# Nanobody substitutions at the interface with an SPX domain-containing protein

The target was an SPX domain-containing protein from Monilinia.

Target sequence: MSQNNTTHEFEMNFDEYIESIHSDLAYWEMLDETEVAITEQIARYEDRFLNTNFKIMVMERKRRQLASDSITPRVRQVELLSEYDNILNLLHPVLEWLKAQKEDLKDLWEARVRGDVETARDIEEAMDLEPAYF

Starting nanobody, numbered sequentially rather than by an antibody scheme: QVQLVESGGGLVQAGGSLRLSCAASGLNFRYRDLGWFRQAPGKEREFVAAIYSSGGAYYADSVKGRFTISRDNSKNTQYLQMNSLKPEDTAVYYCAATKKRSPIPDTGFDYWGQGTQVTVSS

Predicted complex (target, then binder):
Amino acid sequence: MSQNNTTHEFEMNFDEYIESIHSDLAYWEMLDETEVAITEQIARYEDRFLNTNFKIMVMERKRRQLASDSITPRVRQVELLSEYDNILNLLHPVLEWLKAQKEDLKDLWEARVRGDVETARDIEEAMDLEPAYF
Amino acid sequence: QVQLVESGGGLVQAGGSLRLSCAASGLNFRYRDLGWFRQAPGKEREFVAAIYSSGGAYYADSVKGRFTISRDNSKNTQYLQMNSLKPEDTAVYYCAATKKRSPIPDTGFDYWGQGTQVTVSS
């Protein structure tokens, strides 16, 4: 019946063209991959930081509203406040960890650029990252 | 070899103050989370305070408002300022540091000092 193969992409001398592009791209990928990877990692940590901070802000607001609530029975109010405190105690360390990961990634990039292997390895260990080639 | 050494412990009257120090060799505090724990005789070791590499500081409820944790990365040292001391603060105080940072409390502290005795008399 109908054929998907009739509308085929064509590339005259494509192999020679691709070989030429590969040598250029290998160079640009080396440069772009390093900056893109770090920029992407920083953005990922920043997004997670903002999300975590937003959760904390919402939880703190709800906790304050509950603490001043005259409708909820006292026993239940105490239970709910404890649950908010437990969640906040779990989220705050995550927030500090994300802040550290994001900020130290900048120090790591600078150490790698200047060839400071000792500093780079120290930061990679502290952040629990795979060492870069060296 | 990583070594953490506490100092500044001693005997103090209730209401008094002490400042504990912890200096490290073989580990760079700059990128690590740091903490203080304490253990009274016959009790489990308990969290006192932590200061994260990001600068945030966190305290056990029993010491909030009385204790202050700080760090000086240029001296590879952390501190615990203890004010308004109470007899129940009597314990061996331990300095701690992470090797790898972790978002999970009480995990990731890999290095510990030998401890310094704090005794608060009434």
């Amino acid at each position: 019946m109908s054929q998907n193969n009739t509308t085929h992409e064509f590339e005259m001398n494509f192999d020679e063209y691709i070989e030429s592009i590969h040598s250029d791209l290998a160079y640009w990928e080396m440069l772009d991959e390093t900056e893109v990877a770090i920029t992407e990692q920083i953005a990922r940590y920043e997004d997670r930081f903002l999300n975590t901070n937003f959760k904390i802000m919402v939880m703190e607001r709800k906790r304050r509203q509950l603490a001043s609530d005259s409708i909820t029975p006292r026993v239940r109010q105490v239970e709910l406040l404890s649950e908010y405190d437990n969640i906040l105690n779990l989220l705050h360390p995550v927030l500090e960890w994300l802040k550290a990961q994001k900020e130290d990634l900048k120090d790591l990039w600078e150490a790698r650029v200047r060839g400071d292997v000792e500093t780079a390895r120290d930061i990679e260990e502290a952040m629990d990252l795979e060492p870069a080639y060296f | 070899q990583v070594q953490l050494v506490e100092s500044g412990g001693g005997l103090v009257q209730a209401g008094g103050s002490l400042r504990l120090s912890c200096a490290a060799s073989g580990l760079n505090f700059r990128y690590r989370d740091l903490g203080w724990f304490r253990q009274a005789p016959g009790k489990e070791r308990e969290f006192v305070a932590a200061i994260y590499s990001s600068g945030g500081a966190y305290y056990a409820d029993s010491v909030k408002g009385r204790f202050t944790i700080s760090r000086d990365n240029s001296k590879n040292t952390q501190y615990l300022q203890m004010n308004s001391l109470k007899p129940e603060d009597t314990a061996v105080y331990y300095c701690a540091a992470t090797k790898k940072r972790s978002p999970i409390p009480d995990t990731g502290f890999d290095y510990w000092g030998q401890g310094t005795q704090v005794t608060v008399s009434s």

All structures and outcomes here were computed predictions, with nothing measured at the bench.

## The CDR3 loop

The first substitution, T107G, removed the side chain of Thr107, a CDR3 residue with no persistent contact with the target. Set against the starting design, the variant was predicted to be an equivalent binder. Gly107 did not engage the target either, so the side chain probably contributed little. The starting design remained the template, the sequence on which the next variant was built.

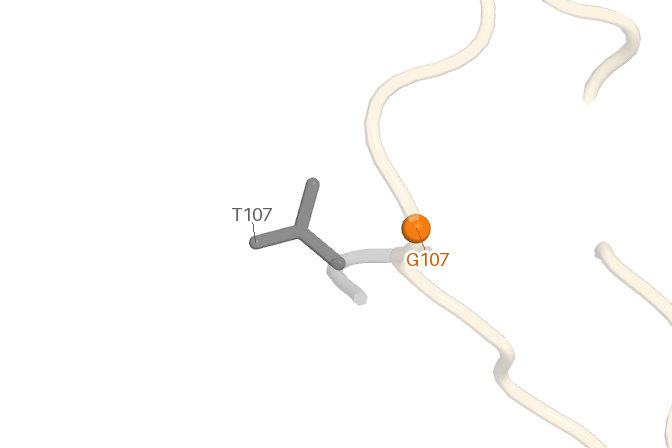
T107G, with the old binder laid onto the new pose, the old side chain gray and the new residue orange; target residues are blue in close-ups, but none is near enough to draw here. Only one of the repeated predictions is pictured each time, with dashes for its possible hydrogen bonds; the text counts only contacts that most of the models share.

P103G replaced a CDR3 proline that rested against the target's Val94 and Trp97. In the modelled complex, this variant bound far less favorably than the template, and it could not be placed reliably on the target. Proline offers a nonpolar ring and restrains the backbone, so glycine may have cost both a hydrophobic contact and the shape of the loop. Pro103 stayed.

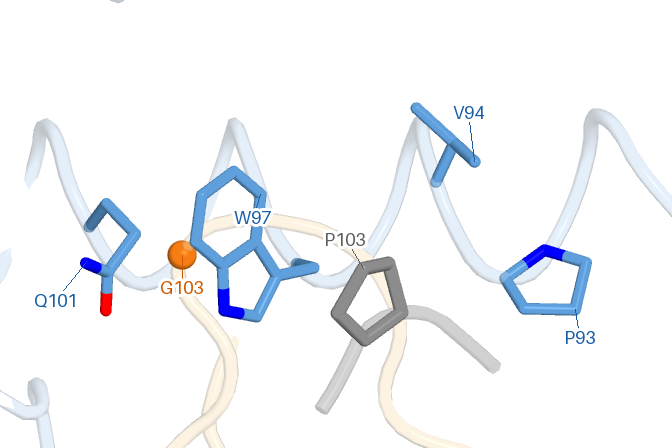
P103G laid onto the earlier design's pose, with target Pro93, Val94, Trp97 and Gln101.

K100V changed CDR3 Lys100, which lay against the target's Asp128 and formed a salt bridge with it. The substitution was expected to improve binding, and the variant became the template. Val100 still touched Asp128, without the charge pairing. An exposed salt bridge can be worth little once desolvation and the ordering of a flexible lysine are paid for, but the contacts did not show why valine did better.

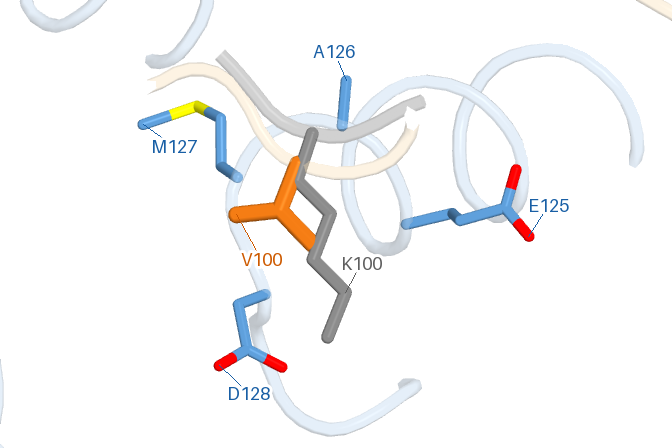
K100V beside target Glu125, Ala126, Met127 and Asp128.

## CDR2 and the target helix around Pro93

Y52F took the hydroxyl off CDR2 Tyr52, which sat against the target's Pro93 and Glu96. In the prediction, it appeared to improve binding, and it was carried forward. Phe52 kept both partners. Elsewhere, binder Arg32 gained packing against target Glu125 and binder Tyr58 against target Pro93, while binder Ser54 drew away from target Lys99. A ring without a polar tip may have been easier to bury against this helix.

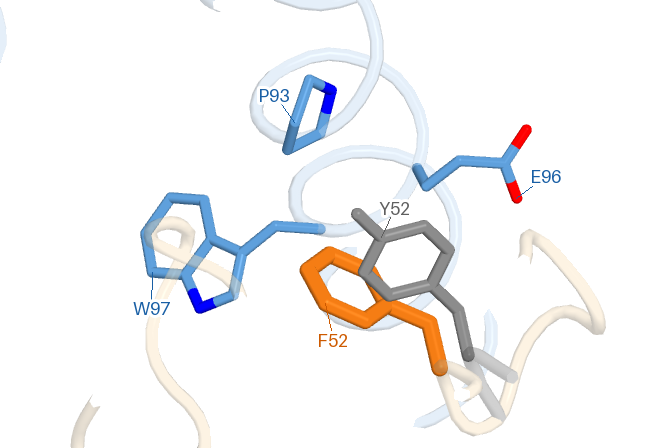
Y52F with target Pro93, Glu96 and Trp97.

Y58F made the same change at CDR2 Tyr58, which leaned on the target's His92 and Pro93 and hydrogen-bonded to the His92 backbone. Compared with the template, the variant was a stronger predicted binder, and it took over as template. Phe58 gave up the hydrogen bond but kept the packing and extended it to target Glu96. Binder Phe52 now reached target Trp97, and binder Tyr31 settled against target Asp107. The closer fit probably outweighed a hydrogen bond that water could also supply.

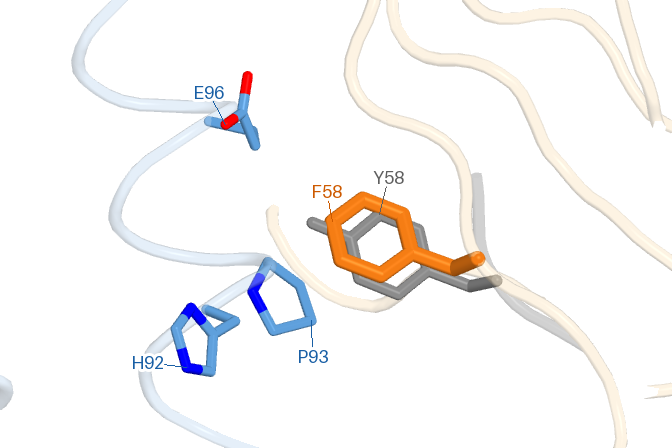
Y58F with target His92, Pro93 and Glu96.

## Contacts at target Asp128 and Trp97

V100K restored the original lysine in CDR3, where Val100 touched the target's Asp128. With both phenylalanines present, the modelled variant bound about as favorably as the template, so Val100 stayed. The salt bridge to Asp128 returned, and binder Ser54 gained a hydrogen bond to the backbone of target Glu96, with no evident net benefit. Valine's earlier advantage may therefore have depended on the surrounding sequence. In neither comparison did the salt bridge put lysine ahead.

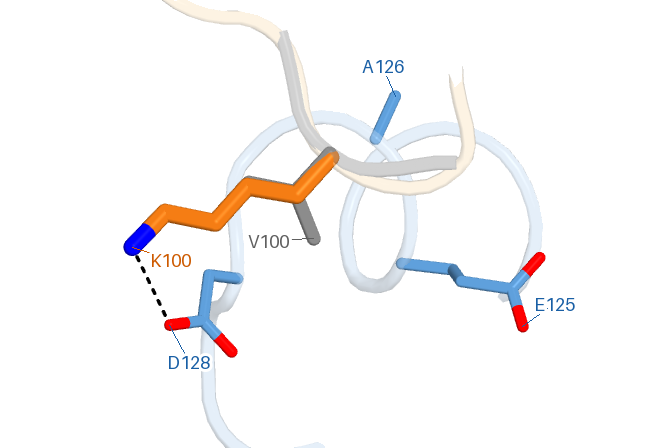
V100K beside target Glu125, Ala126 and Asp128.

F52M put a flexible thioether in place of the CDR2 ring that contacted the target's Pro93, Glu96 and Trp97. It was expected to leave binding about as it was, and the template kept Phe52. Met52 held on to Pro93 and Glu96 but no longer met Trp97. Together with Y52F, this suggested that nonpolar character mattered more here than aromaticity.

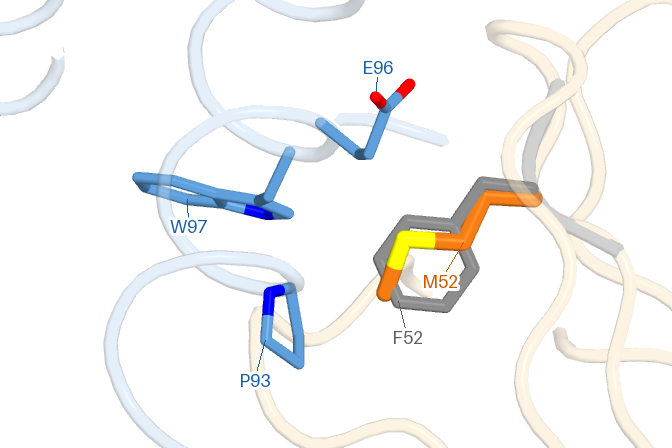
F52M with target Pro93, Glu96 and Trp97.

## The arginines of CDR1 and CDR3

R32M removed the charge of CDR1 Arg32, which formed salt bridges with the target's Asp122 and Glu125 and lay against Ala126. It appeared to impair predicted binding severely and was not kept. No dependable arrangement of the complex emerged. Methionine retains much of arginine's length, so the likely loss was the guanidinium group pairing with carboxylates one helical turn apart.

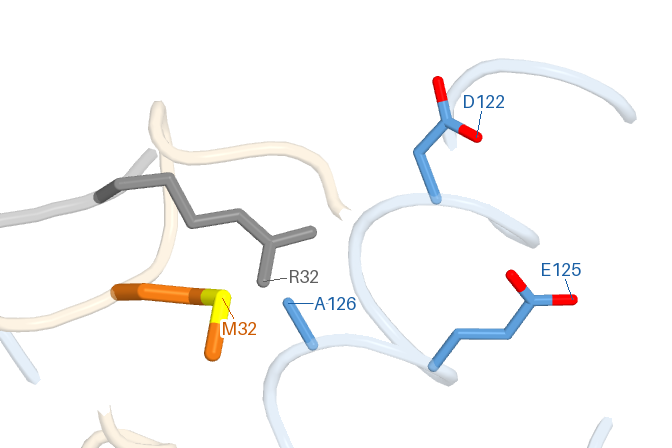
R32M with target Asp122, Glu125 and Ala126.

R101L altered CDR3 Arg101. On the target, this residue touched Ala100, hydrogen-bonded to Gln101, formed a salt bridge with Asp104 and shared a main-chain hydrogen bond with Ala126. Against the template, the variant was a much weaker predicted binder and was set aside. Its position on the target was uncertain. Leucine can pack, but it supplies none of the polar side-chain interactions that probably anchored the loop.

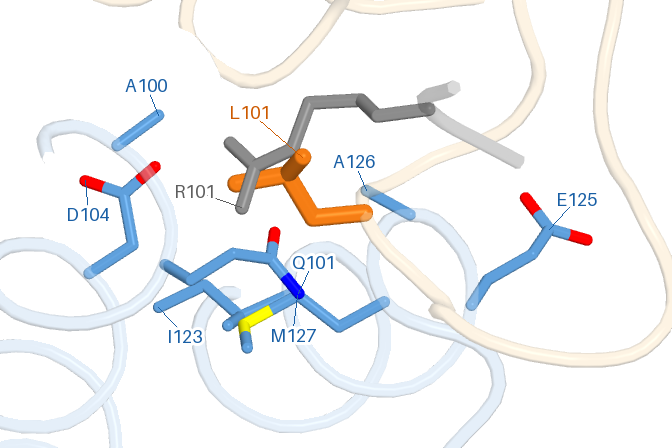
R101L laid onto the earlier design's pose, with target residues including Ala100, Gln101, Asp104 and Ala126.

## The serines of CDR3 and CDR2

S102A removed the hydroxyl of CDR3 Ser102, which only grazed the target's Trp97. In the computed complex, the variant bound far less favorably than the template and was dropped. Ala102 was just as marginal a contact. In CDR1, Asn28 gained a hydrogen bond to target Asp122, while Tyr31 lost its packing against target Asp107. These shifts did not readily explain so large a decline.

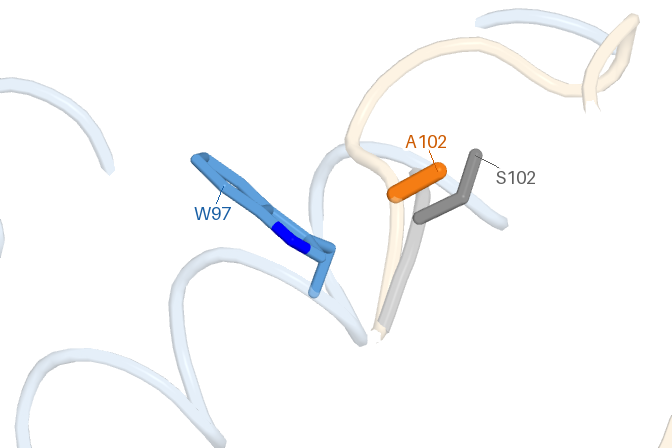
S102A next to target Trp97.

S53T added a methyl group to CDR2 Ser53, at the fringe of contact with the target's Ala100 and Asp104. Binding was expected to stay much the same, and the template was unchanged. Thr53 brushed those residues just as lightly, which suggested room for the methyl but little to gain from it.

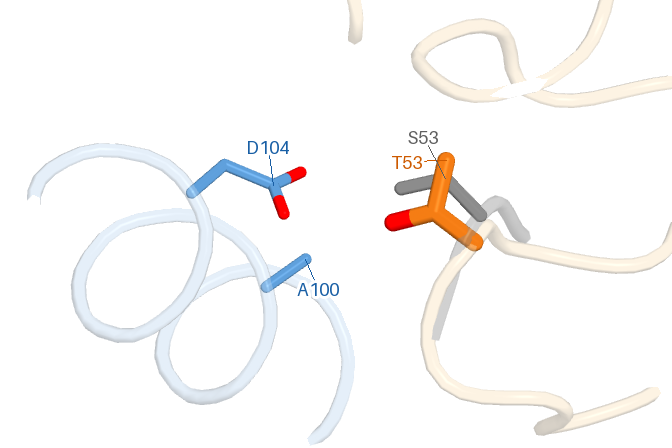
S53T near target Ala100 and Asp104.

S102F placed a large ring where CDR3 Ser102 skimmed the target's Trp97. It appeared to impair modelled binding greatly, so the serine was retained. Despite its size, Phe102 made hardly any contact with Trp97. The CDR1 shifts seen with alanine recurred, and the backbone of binder Gly56 gained a hydrogen bond to target Glu96. Because small and large nonpolar residues both fared badly, the serine hydroxyl may have helped shape the loop between Arg101 and Pro103, although the contacts did not establish this.

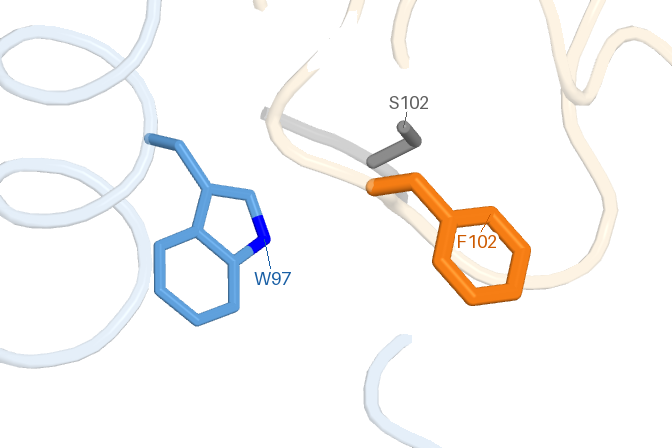
S102F next to target Trp97.

## The acidic surface at target Asp104, Asp122 and Glu125

R101Q substituted a neutral amide for the CDR3 arginine that engaged the target's Ala100, Gln101, Asp104 and Ala126. Relative to the template, the variant was predicted to be a far weaker binder, and it was not adopted. As with leucine, no well-defined binding mode was found. The ability to hydrogen-bond was apparently insufficient, and the site probably needed arginine's charge, its reach or both.

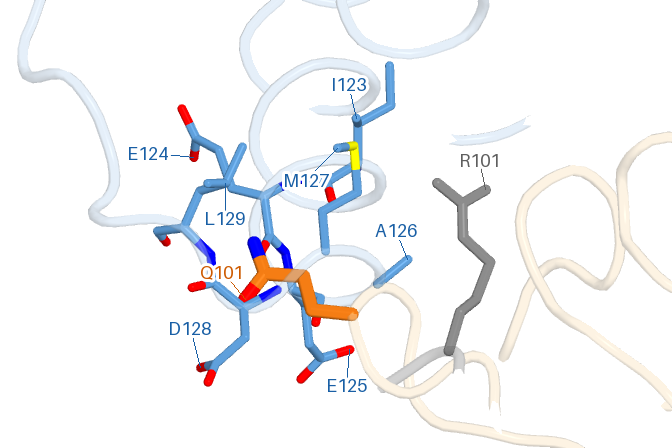
R101Q laid onto the earlier design's pose, with target residues Ile123 through Leu129.

R32Y introduced a phenol where CDR1 Arg32 bridged the target's Asp122 and Glu125 and touched Ala126. The variant was computed to bind much less favorably than the template, which kept its arginine. The complex was too uncertain for new contacts to be assigned. Tyrosine's bulk and hydroxyl presumably could not stand in for a positive charge between neighboring acids.

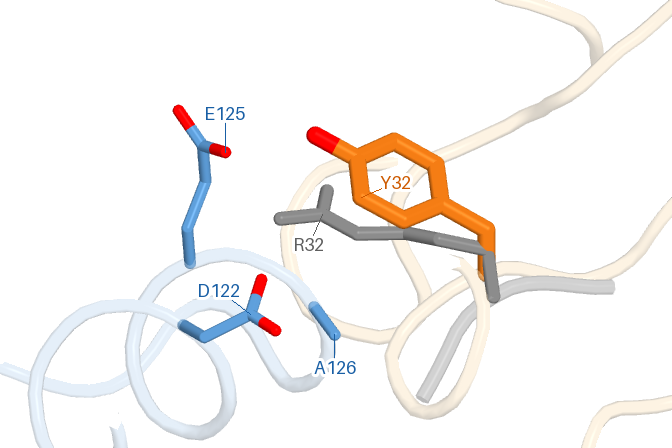
R32Y laid onto the earlier design's pose, with target Asp122, Glu125 and Ala126.

R32G deleted that same CDR1 side chain, the partner of target Asp122, Glu125 and Ala126. It was expected to weaken binding sharply and was not carried forward. Gly32 made no lasting contact with the target. Binder Asn28 and Tyr31 closed in on target Asp122, with Asn28 forming a hydrogen bond. However, Tyr31 lost both its hydrogen bond and its packing with target Asp107, and binder Phe52 parted from target Trp97. Methionine, tyrosine and glycine differ widely in shape, so their shared lack of charge was the simplest explanation.

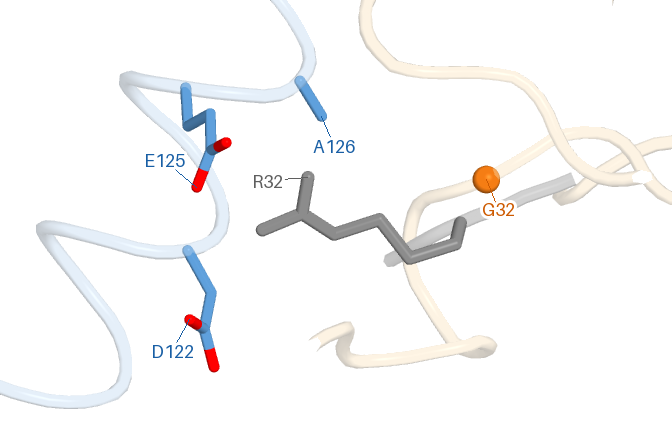
R32G with target Asp122, Glu125 and Ala126.

## The whole interface

The best design was Y52F+Y58F+K100V. It was predicted to bind far better than the starting nanobody, and its interface was modelled with confidence.

Final sequence: QVQLVESGGGLVQAGGSLRLSCAASGLNFRYRDLGWFRQAPGKEREFVAAIFSSGGAFYADSVKGRFTISRDNSKNTQYLQMNSLKPEDTAVYYCAATKVRSPIPDTGFDYWGQGTQVTVSS

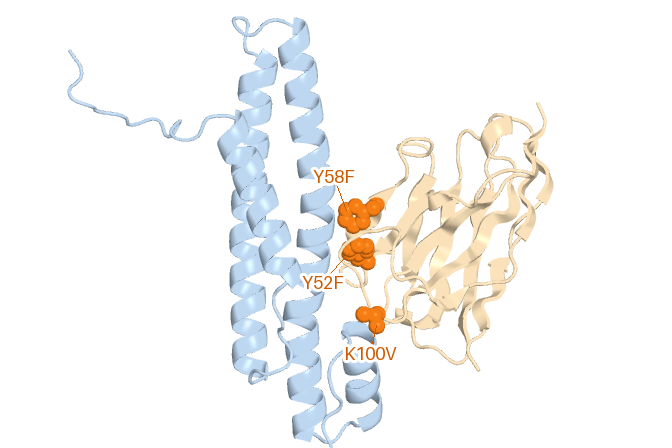
The final complex, with the target pale blue, the binder pale orange and the side chains changed by Y52F+Y58F+K100V as orange spheres.

The predictions favored arginine at binder position 32, facing target Asp122 and Glu125, and at binder position 101, facing target Asp104. Every neutral replacement tried was very costly. They also favored keeping binder Pro103 against target Val94 and Trp97, along with the adjacent Ser102, despite its slight contact. Binder Arg30 and Tyr31 at target Asp107, and binder Pro105 at target Pro93, were among the other contacts but were never varied.

Against the target helix from His92 to Trp97, the predictions preferred nonpolar CDR2 side chains to tyrosine: phenylalanine or methionine at 52, and phenylalanine at 58. Binder position 100 accepted valine or lysine once both phenylalanines were present, and positions 53 and 107 each tolerated the one substitution tried. The changes to avoid were neutralizing Arg32 or Arg101, putting a nonpolar residue at 102, and trading Pro103 for glycine.